The site on the bacterial lactose phosphotransferase system repressor posed a problem of mixed chemistry. Its methionines and leucines lay on helices among charged side chains of both signs, so a binder had to cover greasy surface without leaving the neighbouring charges short of partners. All structures and binding outcomes described here were computed from models, not measured.

Target sequence: MLKRERLMMLLDMVNQNGIMTVKDLINELGVSDMTIRRDLDELADSGKLVRIHGGAQSVASSDATELSHIEKKEVHLQQKEQIAKRAAKMINAGDTVYIGPGTTQELIVRYVDDIADLRVVTNSLPVFESWQNKNVDLVLGGGNFRERSGAFIGGLASDTLGDLKFSKSFVGVNGIRNESMMTANTEEGSAQTVAINNSLTKIVLADRFKINRDDFYQFYNLYDVDYLITNVELNDEAVSHYQQYTKVILTKEQIE

Starting binder, a 91-residue miniprotein: SLYSASQRRAVRAAVKLADAVMKQNGLDSGDDDDEFDEDEMNLMTPFMQFYYQYLDDHGIKDASLKDLKEAVDAFQKENGLNVDVDLDDDD

Predicted complex (target, then binder):
Amino acid sequence: MLKRERLMMLLDMVNQNGIMTVKDLINELGVSDMTIRRDLDELADSGKLVRIHGGAQSVASSDATELSHIEKKEVHLQQKEQIAKRAAKMINAGDTVYIGPGTTQELIVRYVDDIADLRVVTNSLPVFESWQNKNVDLVLGGGNFRERSGAFIGGLASDTLGDLKFSKSFVGVNGIRNESMMTANTEEGSAQTVAINNSLTKIVLADRFKINRDDFYQFYNLYDVDYLITNVELNDEAVSHYQQYTKVILTKEQIE
Amino acid sequence: SLYSASQRRAVRAAVKLADAVMKQNGLDSGDDDDEFDEDEMNLMTPFMQFYYQYLDDHGIKDASLKDLKEAVDAFQKENGLNVDVDLDDDD
């Protein structure tokens, strides 16, 4: 094992657990007490962790600067929440909406008030579960379950979605570059394509970290999408670029 | 064990990624240096943070080698990197 690998494993273990003892680190890495203590001292001297009696703790656990990892994770959550909140404003009485798989889509329900005659259709188990307690007509497009994403995919899912019409669809991406909307899994992408094609208003949700990103499978063309909802923090050049393909809606954290 | 085989593979990927980035930028420090290299750690830490977020975002509980390769590719795209990282020969 390279020293750099050992040092990074030590640091990652401390960061993931908040606090680790020398004994636990010996057991996990199978190296001597002297080696662990020297490695922890080197990492502490560089400010990567904090030495405590008999171990080490993460910088995040030790003070207000502890939030470097947590702050980054919370910023990503805030970016998704901004988009979900803006998307919810597009849901109206009498709508039948498709809500696709994705962590941003899972948040939409938080921002929807009681709406008369709303039907929600999804092929995502997490999205379906998030809507269970709402007073809506809720439909699950079943099929083969993909545990990794919580989505139902395959021929049954596509056939079910293909028989349904939607007033609006809310779909995510793993990446958008120019006109290409991309995802990692062909069957999940294909199911979303069917739902989008059956929608009157086609809405794509992509936080700024998805913009100018590639993935394996192109499932749709941004020229054929009515709206792209993304974060206001997206730079002006990118906003101007994507406006040539579709209507771009920018979210604000503090919209009154 | 508190530290899984998939987590150990991710750290090895972080090392290989950092080495490839250093070489591409003309900063070849060598793989067997016993000294602490803060610049290499500063390259590896953002990848590990991204990787755990990637797993969470995709609902991945038990990451495969394919999941790791996809995460490395996604990290490179997000950060404007284009380096060759060979993950197939890890032990």

The binder's opening loop and first helix met target E5, M9, D12 and E28, while its second helix lay against target M8. Each candidate carried changes to the binder and was compared with the parent sequence, the best design up to that point.

The first candidate was D19A/G30V/D84P. D19, in the first helix, formed a salt bridge with target R4; of the loop residues, G30 grazed R4 and D84 had no lasting contact. Predicted binding was essentially unchanged. The binder shifted and none of the new residues engaged the target, suggesting that the bridge was dispensable here.

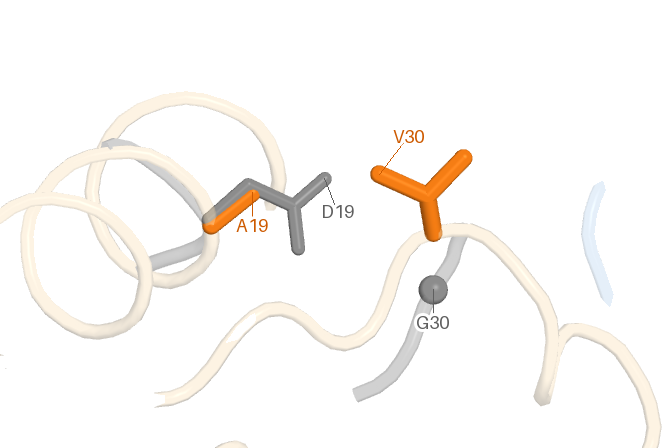
D19A and G30V, with no target residue near enough to draw; close-ups show old side chains in gray, new ones in orange and target residues in blue. In every panel, a dashed line is a polar contact in that particular model; the description keeps to bonds found in a majority of the models.

D19E/T45D lengthened the acid paired with target R4 and replaced a second-helix threonine that brushed target M8 and L11. It ranked level with the parent sequence. E19 kept the bridge and D45 rested against L11, although a carboxylate probably gained little from a leucine.

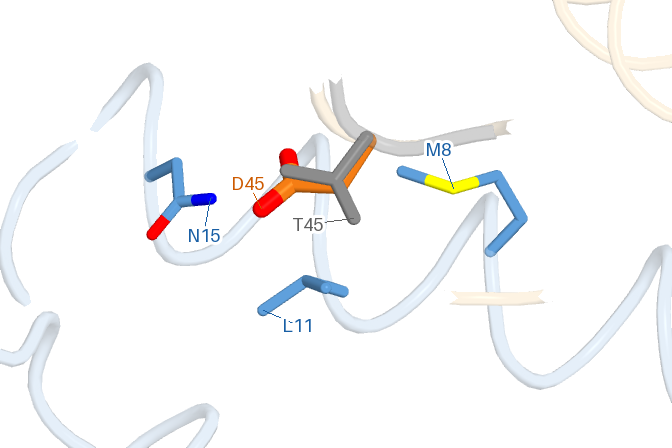
T45D beside target M8, L11 and N15.

D31Q/Y52K altered a loop residue with no steady contact and a second-helix tyrosine that hydrogen-bonded to target D12 and packed against D12 and Q16. Computed binding went down, and the complex could not be modelled with confidence. Lysine might seem a natural partner for D12, but its flexible chain may have been a poor substitute for a broad ring.

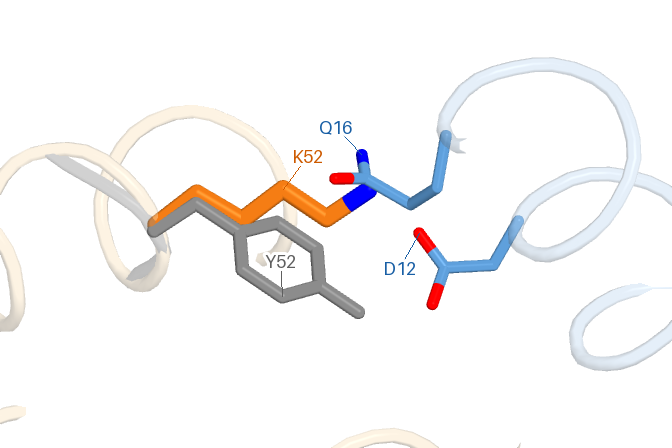
Y52K with target D12 and Q16.

E40V/T45I/D57E lay entirely in the second helix. E40 formed a salt bridge with target R4, T45 skimmed target M8 and L11, and D57 made no regular contact. Predicted binding was stronger, and this became the parent sequence. In a shifted pose, V40 packed against R4 and I45 against target M8, L11 and K48, while E57 just reached target R208 and N235. Binder M44, F50 and E78 also gained contacts, with target R4, F209 and Q79 respectively. Fuller nonpolar coverage was a plausible cause, though no single change could be credited.

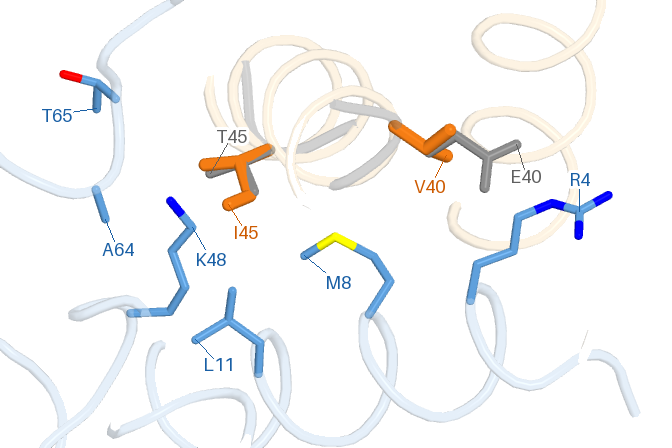
T45I and E40V with target R4, M8, L11 and K48.

D39A/E57D/L81Y removed the glutamate that grazed target R208 and N235, and replaced two residues that stayed off the target, in the second helix and a loop. Computed binding held steady. None of the new residues made a stable contact; binder M41 gained target K48 while the loop from D33 to F36 lost contacts. Since restoring D57 had no evident cost, D57E had probably contributed little.

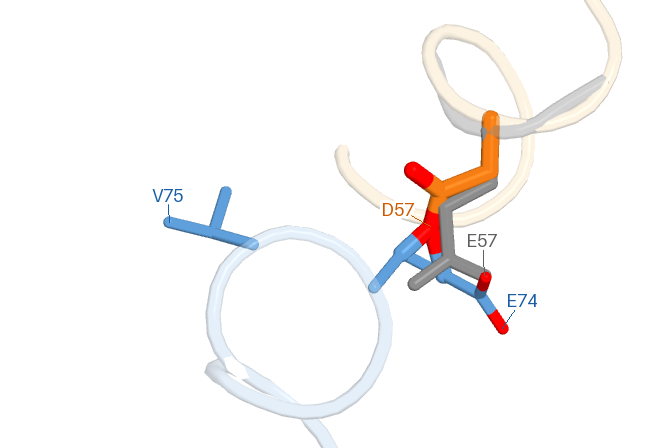
E57D near target E74 and V75.

In Q7Y/L43Q, the first-helix glutamine lightly touched target Q16, and the second-helix leucine had no steady partner on the target. The candidate ranked far worse and yielded no reliable pose. Tyrosine may have crowded the interface, or the loss of leucine may have unsettled the binder's own packing.

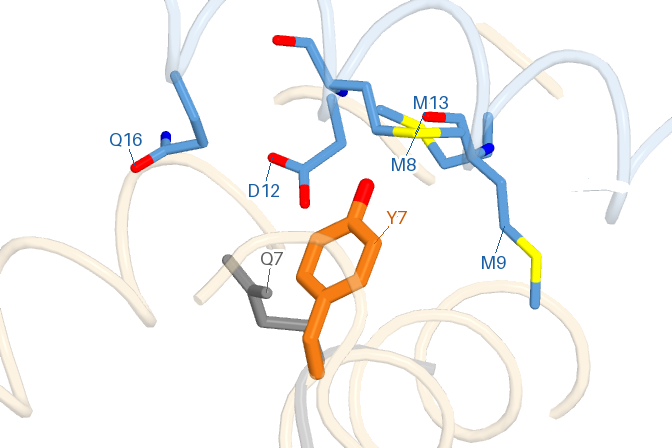
Q7Y facing target M8, M9, D12, M13 and Q16.

D19E/I45M/F50K changed the acid bridging to target R4, the isoleucine on target M8, L11 and K48, and a second-helix phenylalanine on target F209. It was predicted to impair binding. E19 and M45 kept their predecessors' partners, but K50 left the target. As the pose moved, binder S29 gained a backbone hydrogen bond to R4, while binder M44, Q53 and E78 lost contacts. Losing the aromatic pairing was a likely contributor, though methionine's greater flexibility could also have mattered.

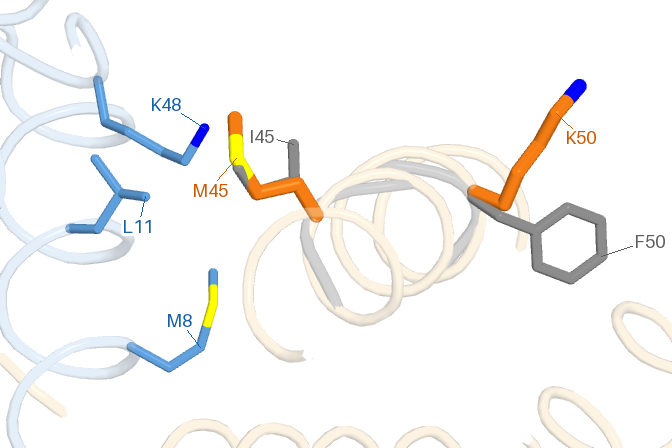
I45M and F50K, with target M8, L11 and K48.

D19V/A71M replaced the same partner of target R4 along with a third-helix alanine that had no target contact. Predicted binding was weaker. V19 only grazed R4, M71 found no partner, and binder M44 slipped off R4 as binder F50 and Q53 left target F209. Because an earlier candidate had tolerated D19A, the missing charge was an incomplete explanation; valine's poor fit to helices or the added bulk at position 71 may have contributed.

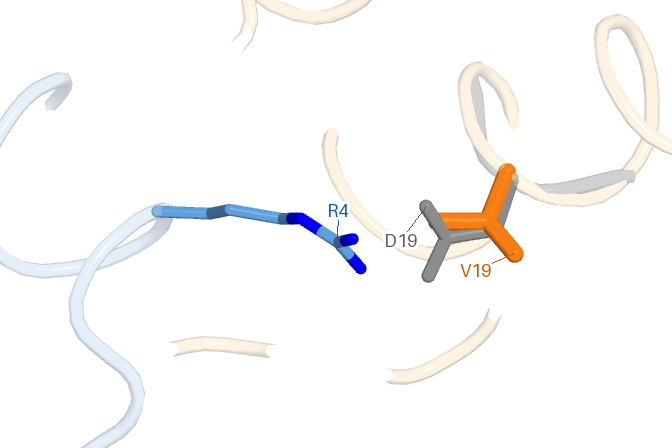
D19V next to target R4.

L2I/L27D changed two loop leucines. L2 packed against target M20 and E28 and hydrogen-bonded to E28 through its backbone, whereas L27 had no persistent contact. Computed binding went up, and both changes were carried forward. I2 kept its hold on E28 but no longer packed on M20, and D27 stayed clear of the target. The contacts did not explain the gain.

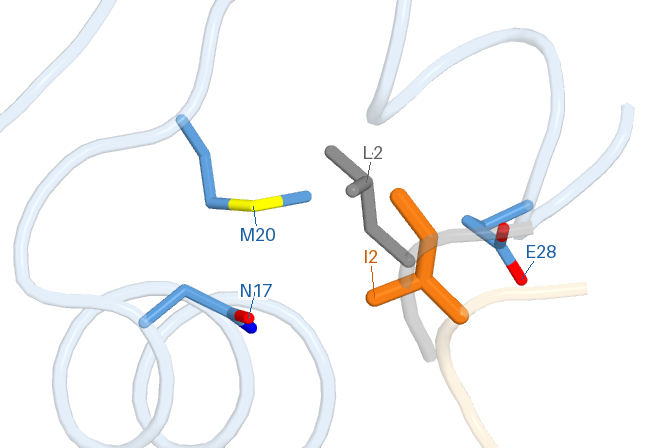
L2I among target N17, M20 and E28.

Y52L/E78T replaced the tyrosine on target D12 and Q16 and a third-helix glutamate that packed against target Q79 and F209 and bridged to target R208. Predicted binding was much weaker. L52 scarcely reached its former partners and T78 lost contact. Salt bridges from binder R8 to target E28 and from binder R12 to target E5 also broke. Leucine, like lysine, lacked the ring and hydroxyl that seemed to suit this spot, but the change at position 78 could equally have been responsible.

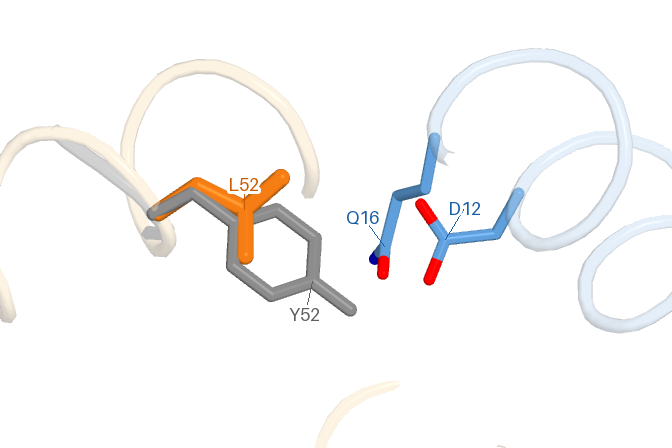
Y52L opposite target D12 and Q16.

M48F/E78I altered that glutamate again, together with a second-helix methionine lying on target M8. Computed binding fell sharply. F48 kept M8 and reached target D12, and binder E38 gained target S46, but I78 made no steady contact and the R8 and R12 bridges broke again. The shared pattern suggested that E78 helped hold this pose, although neither candidate changed it alone.

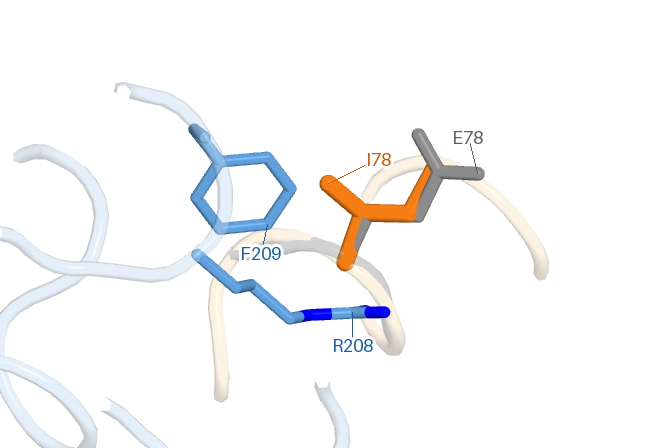
E78I with target R208 and F209.

V15S/P46A replaced a first-helix valine packed against target R4 and E5, and a second-helix proline that did not engage the target. It was predicted to improve binding and became the parent sequence. S15 hydrogen-bonded to both R4 and E5 while still packing on E5; A46 made no contact. The binder resettled, with Q7 and Y52 hydrogen-bonding to target Q16 and M41 packing on R4, at the expense of the D19 bridge and Y52's packing on Q16. A small hydroxyl probably suited the charged pair better than valine did, and removing proline may have regularized the helix.

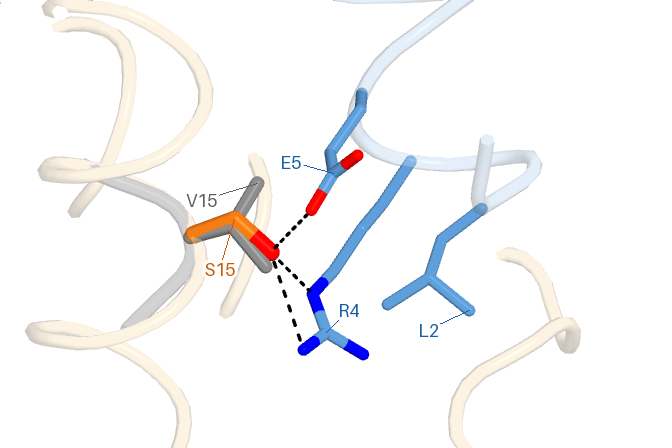
V15S beside target L2, R4 and E5.

K23R/S64T/L81Y involved a first-helix residue and two loop residues, none in steady contact with the target. The ranking stayed about the same. The pose moved, but the replacements also remained off the interface, which probably accounted for their tolerance.

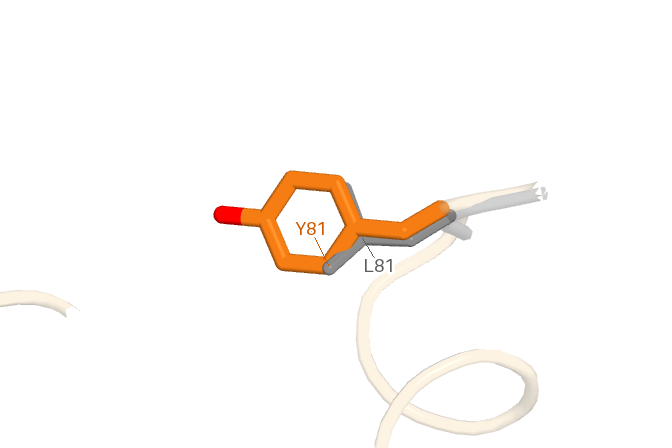
L81Y, with no target residue close enough to show.

M44R/D56N changed two second-helix residues: M44 packed against target R4 and M8, and D56 sat near the like charge of target E74. Predicted binding was far weaker, with no trustworthy pose. Any relief of repulsion at position 56 was apparently outweighed, perhaps because R44 put a positive charge beside R4 and on a nonpolar patch.

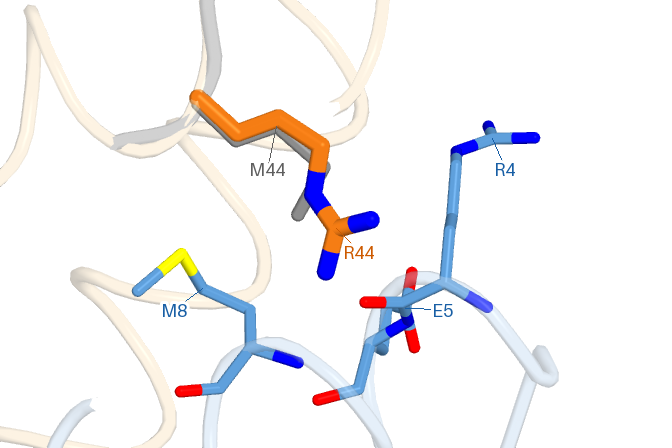
M44R against target R4, E5 and M8.

S15P/M22R/E38F replaced the serine bonded to target R4 and E5, a first-helix methionine without target contacts, and a second-helix glutamate bridging to target K48. It ranked much worse, and the binder could not be placed confidently. Proline lacked the hydroxyl and could have bent the helix, while phenylalanine could not pair with lysine's charge; their separate effects were unresolved.

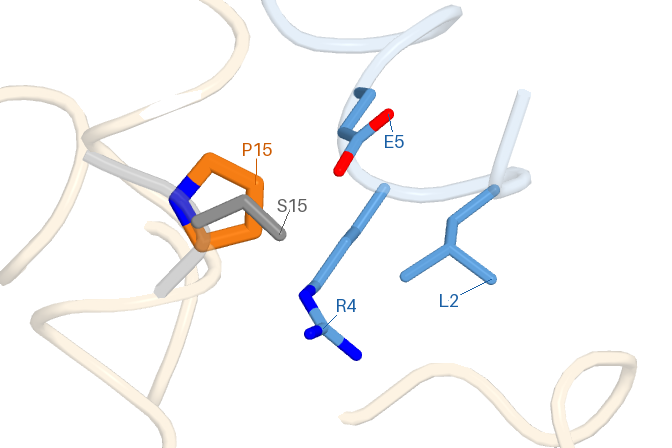
S15P near target L2, R4 and E5.

Y3F/L81F changed two loop residues. Y3 packed against target M9, D12 and M13 and hydrogen-bonded to D12, while L81 lay off the interface. Computed binding dropped steeply. F3 retained the packing but lost the hydrogen bond, and binder R8 lost its bridge to target E28 as the pose shifted. F81 made no contact. Because candidates with tyrosine at position 81 had been tolerated, the missing Y3 hydroxyl was the likelier cause.

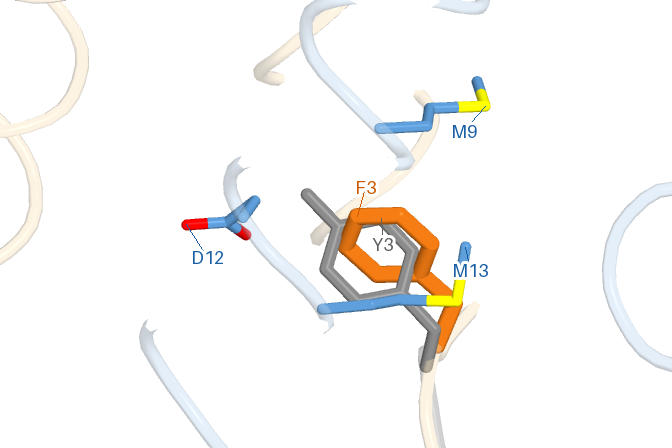
Y3F with target M9, D12 and M13.

The best design overall carried L2I/V15S/L27D/E40V/T45I/P46A/D57E. It ranked far better than the starting binder, and its interface was modelled with confidence.

Final sequence: SIYSASQRRAVRAASKLADAVMKQNGDDSGDDDDEFDEDVMNLMIAFMQFYYQYLDEHGIKDASLKDLKEAVDAFQKENGLNVDVDLDDDD

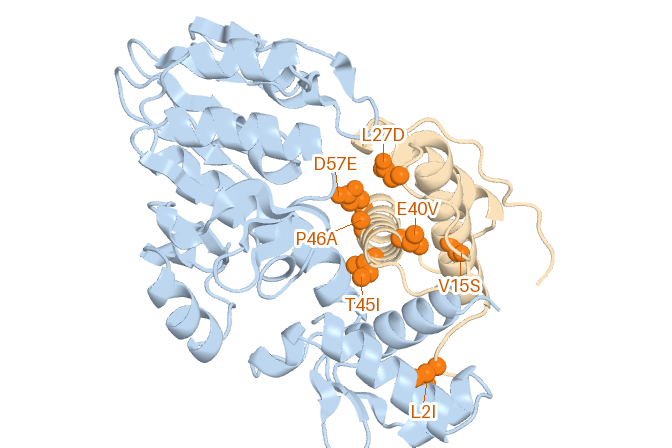
The final complex, with the target in pale blue, the binder in pale orange and the changed side chains as orange spheres.

The predictions favored a nonpolar centre edged with well-matched polar groups. Binder V11, M41, M44, I45 and M48 covered target M8 and its neighbours, and F36 lay on target L7. Tyrosines at binder positions 3 and 52 each offered a ring for packing and a hydroxyl for target D12. At the edges, the favored binder residues were a small serine at 15 for target R4 and E5, glutamine at 7 for target Q16, E38 and N42 for target K48, and R8 with the opening loop for target E28.

The predictions argued against replacing either tyrosine, or introducing positive charge at binder position 44, bulk at 7 or proline at 15, although each of these came with other changes. Candidates that lost binder F50 or E78 also ranked worse, even though neither residue held a steady contact in the final model. Not every salt bridge needed preserving: those from binder D19 and E40 to target R4 both disappeared as predicted binding improved.